Researcher: The target is the ribosomal processing cysteine protease Prp from Mycoplasmatota: MIKYHVRKDQAITEVKVSGHANYAKHGEDIVCAAVSTATILTYNALERMGFKDNLNVSVSDGFFHLEVLKPNEFLGYLLDNLEDTLHQLELQYPKYIKYQKEG

The starting minibinder is: SIIKELQELFDRVFDRFEDGDDDDDYDLAEDFKDELRELLRKNGGDDDDDFEPAVEILTTALFNILKAMKKFKS

Computed backbone of the complex, before any changes:
């Protein structure tokens, strides 16, 4: 089961995603790959836009943790997009991904 | 590793985006969609019905990111 949590103080200040390590074949592998895509796509875009120093990011097998150190309007938009993307994946694959209150 | 393949894919996507203009976005989106579909198939199996919703969701996420990046650079 993939779990994700988003913390906000008017804007997103933290995104945490876990449980998306690559598994053997079943719908879990598709959703794991999709979640890895969403998180890595978002982080690479933020880095390309020059926001690397605005963030504290940890990525490992099946774990993604991003904290906002210095907010920015465009950084916030990309994190809102990541949250919406994870939510759409949850709606489509409710057996495999779920929002977790309080991380 | 899927992480390495994703990193390489996004390096290509964003390099092309940074080098291109508005006319290149359509080709970029189609190439991304095709490569993503293949990557998911390779890592998740062959059932196209299971892949296509994820492919559409992620492609939409990319389009939104590209739109934001264009505004940021303007």
């Amino acid at each position: 089961m993939i779990k994700y949590h988003v913390r906000k103080d008017q804007a997103i200040t933290e995104v945490k995603v876990s449980g998306h390590a690559n598994y053997a074949k079943h719908g879990e592998d598709i959703v794991c790959a999709a979640v890895s895509t969403a998180t890595i796509l978002t982080y690479n875009a933020l880095e390309r836009m020059g926001f690397k120093d605005n963030l504290n990011v940890s990525v490992s097998d099946g774990f993604f943790h991003l904290e906002v150190l210095k907010p920015n309007e465009f950084l916030g938009y990309l994190l809102d997009n990541l949250e919406d993307t994870l939510h759409q994946l949850e709606l489509q694959y409710p057996k495999y991904i779920k929002y977790q209150k309080e991380g | 590793s899927i992480i390495k393949e994703l990193q390489e894919l996004f390096d290509r996507v964003f390099d092309r985006f940074e080098d291109g203009d508005d006319d290149d976005d359509y080709d970029l989106a189609e190439d991304f969609k095709d490569e993503l579909r293949e990557l998911l198939r390779k890592n998740g199996g062959d059932d196209d019905d299971d892949f296509e919703p994820a492919v559409e969701i992620l492609t939409t996420a990319l389009f939104n990111i590209l739109k934001a990046m264009k505004k940021f650079k303007s």

Modeller: None of these binders has been made or assayed, so every structure and binding effect is a prediction.

Researcher: If the binder carries Asp50Lys + Phe72Tyr, does its predicted binding get stronger?

Modeller: No, it stays about the same, so the starting design remains the parent. Lys50 loses aspartate's contact with target Ile30 but keeps the backbone hydrogen bond to target Tyr93, which needs no particular side chain. Tyr72 meets target Met49, Phe51 and Phe74 just as phenylalanine does.

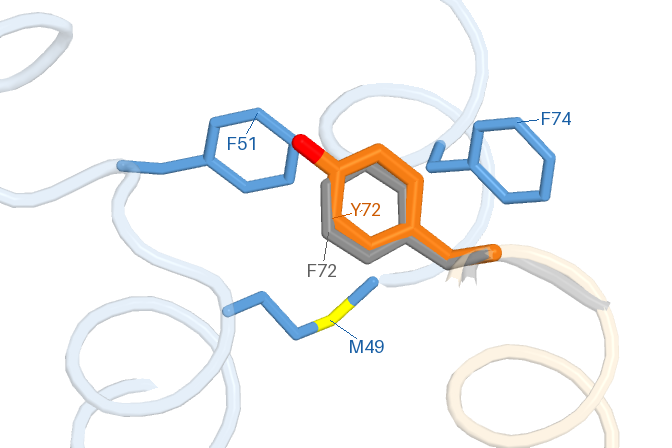
Phe72Tyr beside target Met49, Phe51 and Phe74, with the old side chain gray, the new one orange and target residues blue. Throughout, dashed lines are the polar contacts of just the one model drawn; the discussion ignores those that don't recur across predictions.

Researcher: Say we engineer in Asp15Glu + Asn64Tyr. Gain, loss or no real change?

Modeller: No real change is predicted. Glu15 gives up the salt bridge to target Arg48, while Tyr64 trades a hydrogen bond to target Asn81 for glancing contact with it and Tyr77. Binder Gln7 gains a hydrogen bond to target Asn44, which may compensate.

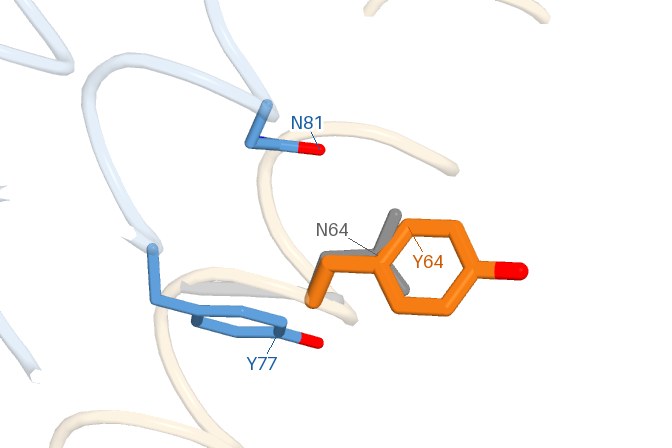
Asn64Tyr with target Tyr77 and Asn81.

Researcher: What verdict would you give Asp11Asn + Asp50Glu?

Modeller: Neutral; modelled binding is flat. Uncharged Asn11 holds target Arg48 through a hydrogen bond instead of a salt bridge, and Glu50 preserves the contacts with target Ile30 and Tyr93. Binder Asp15 and Glu18 still offer the arginine negative charge, perhaps cushioning the change.

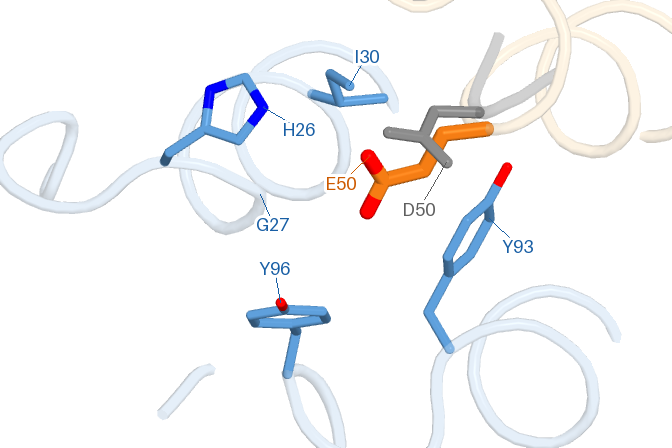
Asp50Glu among target His26, Ile30, Tyr93 and Tyr96.

Researcher: Is Pro53Ser + Ala68Ile enhancing, neutral or detrimental for affinity?

Modeller: Enhancing, by prediction, and this candidate becomes the parent. Ala68 reaches only target Tyr77, whereas the larger isoleucine also reaches Leu78, plausibly burying more nonpolar surface. Ser53 stays against target Gln92 and may suit the helix better than proline. Elsewhere, binder Gln7 and Leu40 gain contacts while Ala54 and Lys71 lose some. Neither replacement can take the credit alone.

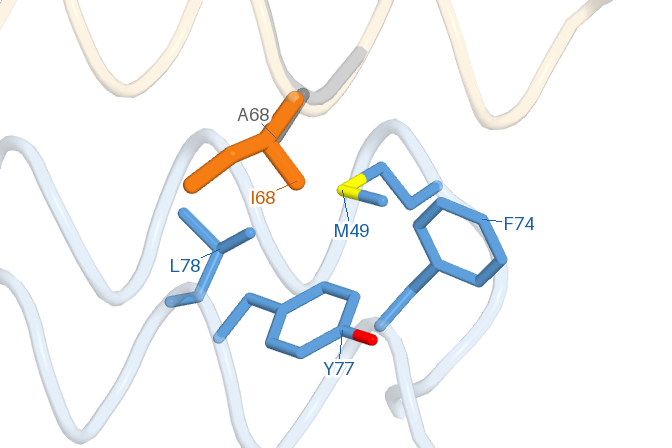
Ala68Ile with target Met49, Phe74, Tyr77 and Leu78.

Researcher: Would an Asp48Asn + Asn64Phe candidate beat that parent?

Modeller: Probably not; it is predicted to fall short. Binder position 48, in a loop, has no lasting target contact either way. Phe64 lies against target Tyr77 and Asn81 but cannot hydrogen-bond to the latter, and binder Ile3, Gln7 and Phe10 each lose a contact. The earlier tyrosine candidate also lacks the Asn81 bond yet holds level, so that loss is an incomplete explanation.

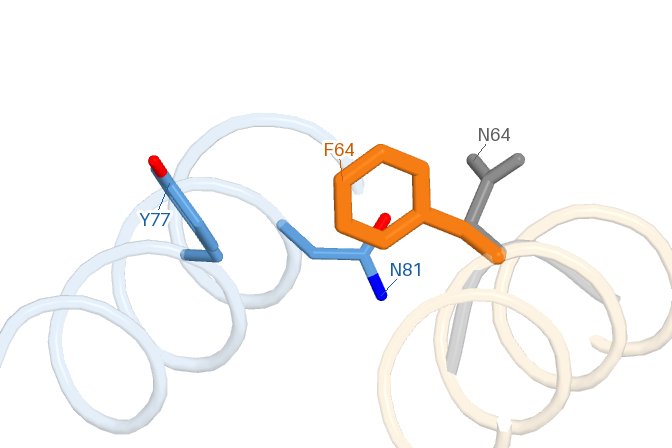
Asn64Phe next to target Tyr77 and Asn81.

Researcher: With Gly44Tyr + Phe72Met, does binding strengthen?

Modeller: No, it is expected to stay about the same. Tyr44 brings a previously uninvolved loop position against target Glu28, Asp29 and Ala33, but binder Ile2, Glu18 and Leu36 shed contacts. Met72 retains phenylalanine's partners, target Met49, Phe51 and Phe74, suggesting that this patch needs hydrophobic bulk more than a ring.

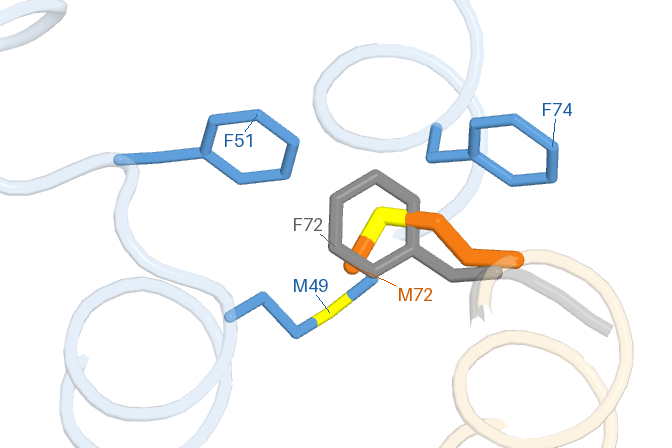
Phe72Met with target Met49, Phe51 and Phe74.

Researcher: Say we introduce Leu6Tyr + Phe51Asn. Gain, loss or no real change?

Modeller: A predicted loss. Tyr6 keeps leucine's contact with target Ser36, exchanges Thr37 for Ile40 and hydrogen-bonds to the backbone of Ala33. Asn51 still meets target Ile30, but a small polar amide probably covers that hydrocarbon poorly. Binder Ile2, Gln7 and Glu18 also lose contacts, and either replacement could be responsible.

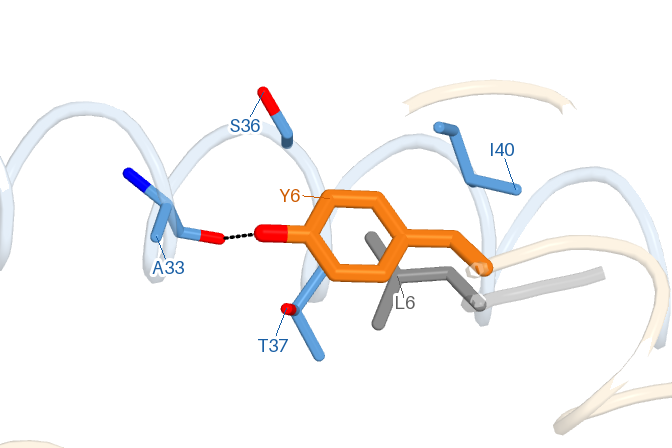
Leu6Tyr among target Ala33, Ser36, Thr37 and Ile40.

Researcher: What is your verdict on Asp11Ala + Gly44Tyr?

Modeller: Neutral; computed binding is flat. Ala11 forfeits the salt bridge and only grazes target Arg48. Unlike glycine, Tyr44 engages target Asp29, Ile30 and Ala33, with a backbone hydrogen bond to His26. As before, its arrival coincides with binder Ile2 losing target Ala33, so it may displace contacts as well as add them.

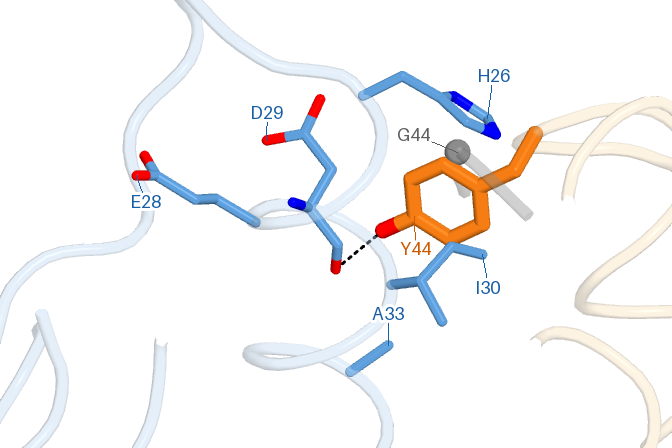
Gly44Tyr near target His26, Asp29, Ile30 and Ala33.

Researcher: How would you classify Glu18Pro + Leu40Lys: enhancing, neutral or detrimental?

Modeller: Detrimental in the prediction. Pro18 loses both the packing and the salt bridge with target Arg48, and proline, lacking a backbone amide hydrogen, may disturb the first helix. Lys40 keeps target Ile30 but loses Ala33, placing a charge by a nonpolar patch. Either could outweigh the contacts gained by binder Leu6, Asp11 and Phe32.

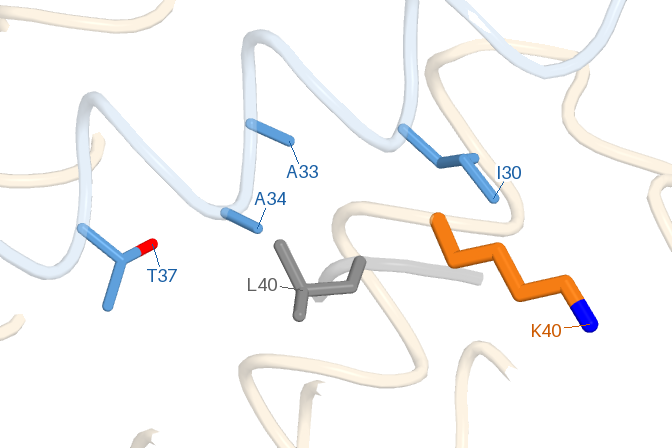
Leu40Lys with target Ile30, Ala33, Ala34 and Thr37.

Researcher: Would Gln7Tyr + Leu40Phe outperform the parent?

Modeller: Probably not; they are predicted to be even. Tyr7 swaps a hydrogen bond to target Asn44 for packing against Ile40. Phe40 shifts from target Ile30 and Ala33 to Ala33 and Ala34. Unlike lysine, it keeps this position hydrophobic, which may be why it is tolerated.

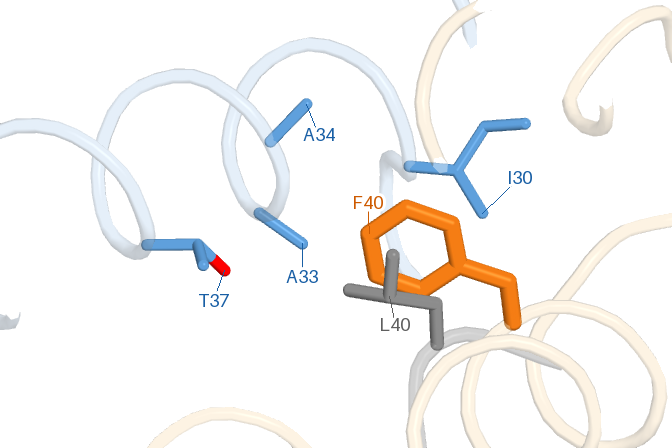
Leu40Phe beside target Ile30, Ala33, Ala34 and Thr37.

Researcher: If the binder carries Asp11Ser + Asn43Gln, does it bind more tightly?

Modeller: No, modelled binding stays about the same. Ser11 replaces the salt bridge to target Arg48 with a hydrogen bond, another sign that this charge is dispensable. Asn43 only brushes target Asp29 and Ile30, while the longer glutamine rests on Ala33. Binder Gln7 loses its bond to target Asn44.

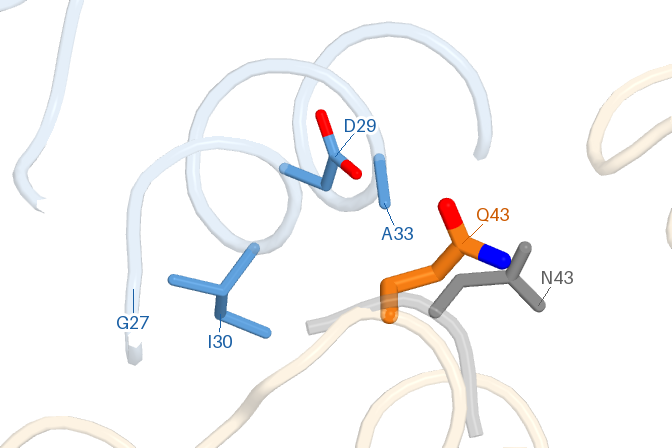
Asn43Gln with target Asp29, Ile30 and Ala33.

Researcher: Suppose we put in Phe10Val + Leu28Ile. Gain, loss or no real change?

Modeller: A predicted gain, making this the new parent. Val10 gives up target Thr37 but keeps Ile40, Leu41 and Asn44, while binder position 28 has no persistent target contact before or after. Binder Asp11 gains hydrogen bonds to target Asn44 and Arg48, and binder Phe32 reaches target Leu41, although binder Ile3, Leu6 and Gln7 lose contacts. The smaller valine may let the helices settle differently, but Ile28 could also act from within the binder.

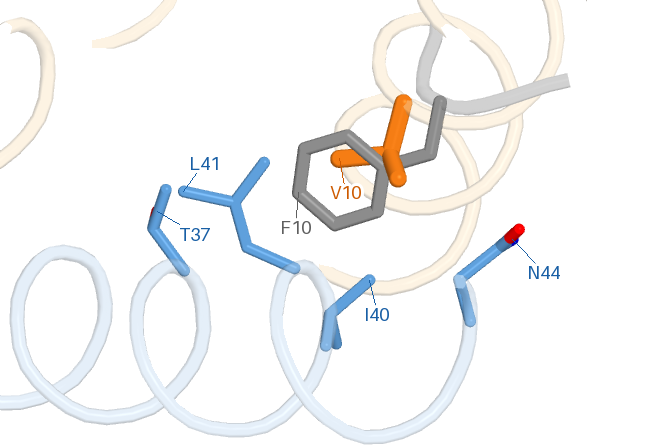
Phe10Val among target Thr37, Ile40, Leu41 and Asn44.

Researcher: What verdict does Asp15Trp + Ser53Thr get?

Modeller: Neutral; predicted binding is flat. Trp15 only skims target Arg48, losing the salt bridge. Thr53 stays against target Gln92 without the hydrogen bond that serine makes in this parent. Neither polar link looks essential, though a new contact between binder Met69 and target Ala45 may offset the losses.

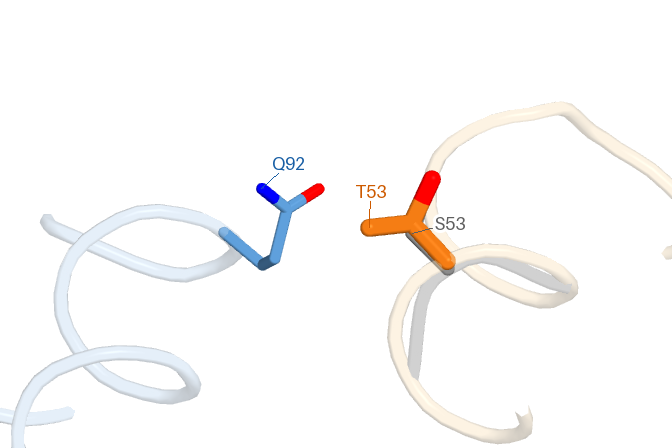
Ser53Thr beside target Gln92.

Researcher: Classify Phe14Tyr + Asp15Gln: enhancing, neutral or detrimental?

Modeller: Neutral, as computed. Tyr14 retains the ring's contacts with target Leu41, Asn44, Ala45 and Arg48 and adds a hydrogen bond to the Leu41 backbone. Against that, uncharged Gln15 cannot form the salt bridge to Arg48, and binder Asp11 loses its bond to Asn44. The effects may cancel.

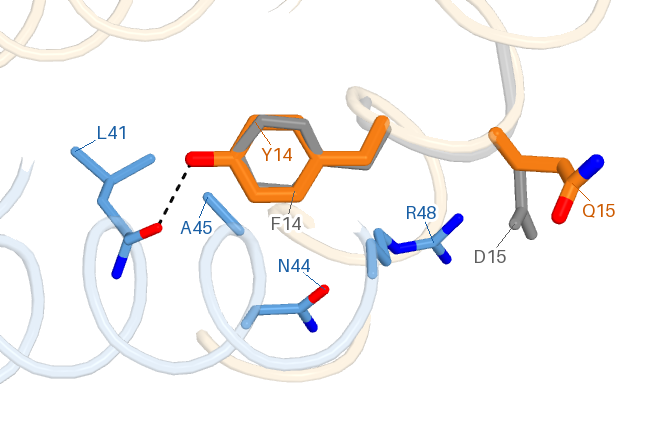
Phe14Tyr + Asp15Gln with target Leu41, Asn44, Ala45 and Arg48.

Researcher: Assuming Gln7Met + Leu62Gln were built, would it beat the parent?

Modeller: Probably not; they are expected to be even. In this parent, binder Gln7 already lies against target Ile40, and methionine does likewise. Gln62 keeps leucine's contact with target Leu41. Its polarity may be tolerated because binder Val10, Phe14, Phe32 and Ile65 also cover that residue in the parent.

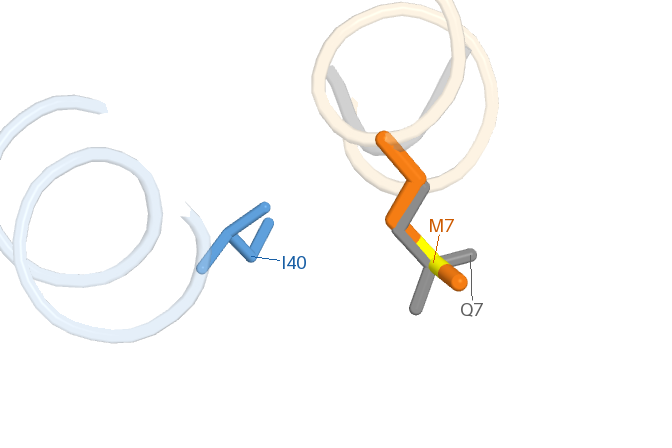
Gln7Met next to target Ile40.

Researcher: Would Phe51Tyr + Ile68Leu strengthen binding?

Modeller: No, predicted binding stays about the same. Tyr51 keeps an aromatic ring against target Ile30. Leu68 preserves isoleucine's contacts with target Tyr77 and Leu78 and adds Phe74. Both replacements conserve size and nonpolar surface, which probably matters more here than exact shape.

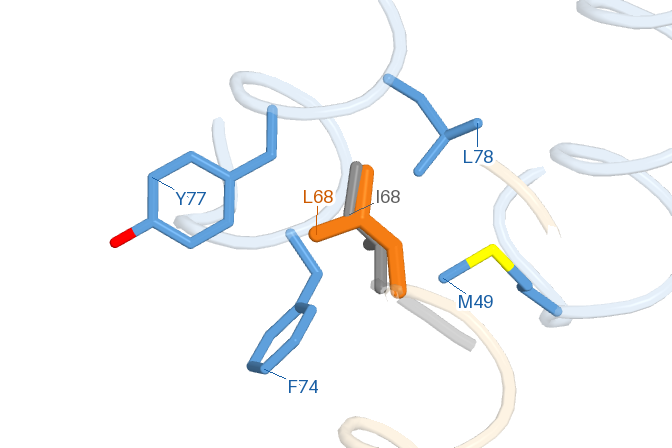
Ile68Leu with target Met49, Phe74, Tyr77 and Leu78.

Researcher: Say we make Glu18Asp + Asn43His. Gain, loss or no real change?

Modeller: No real change is predicted. The shorter Asp18 loses glutamate's packing against target Arg48 but, unlike proline, keeps the salt bridge. His43 makes no sustained target contact, and the asparagine has only a faint one with target Asp29, so there is little to lose.

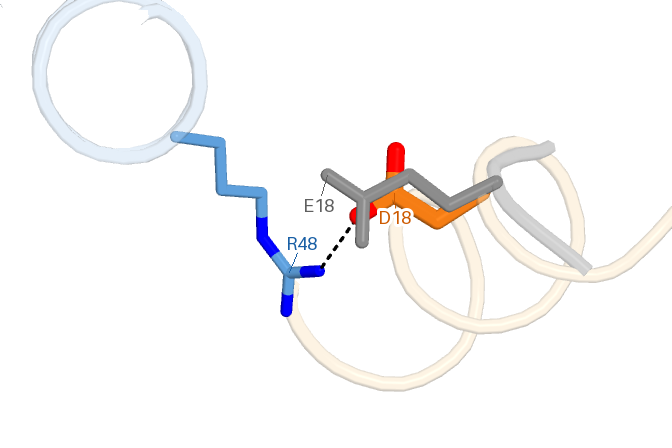
Glu18Asp beside target Arg48.

Researcher: Which design comes out best overall?

Modeller: The one carrying Phe10Val + Leu28Ile + Pro53Ser + Ala68Ile. It is predicted to bind far better than the start, with a confidently modelled interface. Its sequence is: SIIKELQELVDRVFDRFEDGDDDDDYDIAEDFKDELRELLRKNGGDDDDDFESAVEILTTALFNILKIMKKFKS

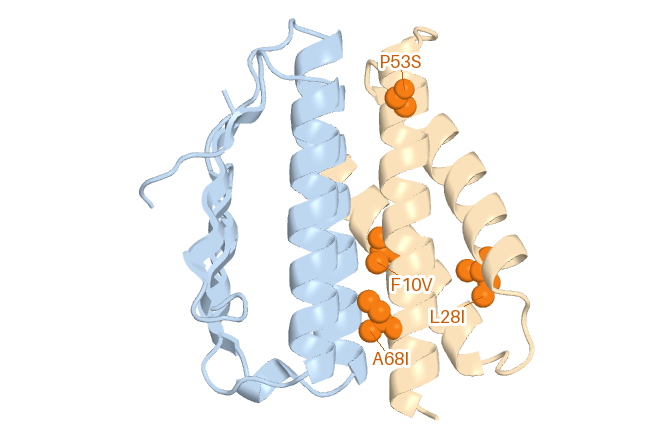
The final complex, with the target pale blue, the binder pale orange and side chains that differ from the start as orange spheres.

Researcher: What does this target want from a binder?

Modeller: The predictions favor broad hydrophobic coverage of its helices. On the binder's third helix, Ile57 meets target Gln88, Leu89 and Gln92, Leu58 meets Ala34, Thr37 and Ala38, and Ile65 meets Leu41 and Leu78. Binder Ala61 lies against target Thr85, and Met69 against Met49. These positions are never varied, so their importance is inferred from contacts. Binder position 68 suits isoleucine or leucine against target Tyr77 and Leu78, and position 72 takes phenylalanine, tyrosine or methionine. Binder Ser53 and Asn64 supply hydrogen bonds to target Gln92 and Asn81.

On the first helix, the predictions favor compact Val10, introduced with Ile28, and an aromatic ring at 14 around target Leu41 and Asn44. Acidic binder residues 11, 15 and 18 pair with target Arg48, though the charge at either 11 or 15 appears expendable. Near target Ile30 and Ala33, the better-scoring designs keep binder position 40 hydrophobic and 51 aromatic.

The combinations to avoid are Glu18Pro + Leu40Lys, Leu6Tyr + Phe51Asn and Asp48Asn + Asn64Phe, each predicted to weaken binding, with the blame unresolved within each pair. Extra contacts from binder positions 43 and 44 bring no predicted gain in the combinations tried.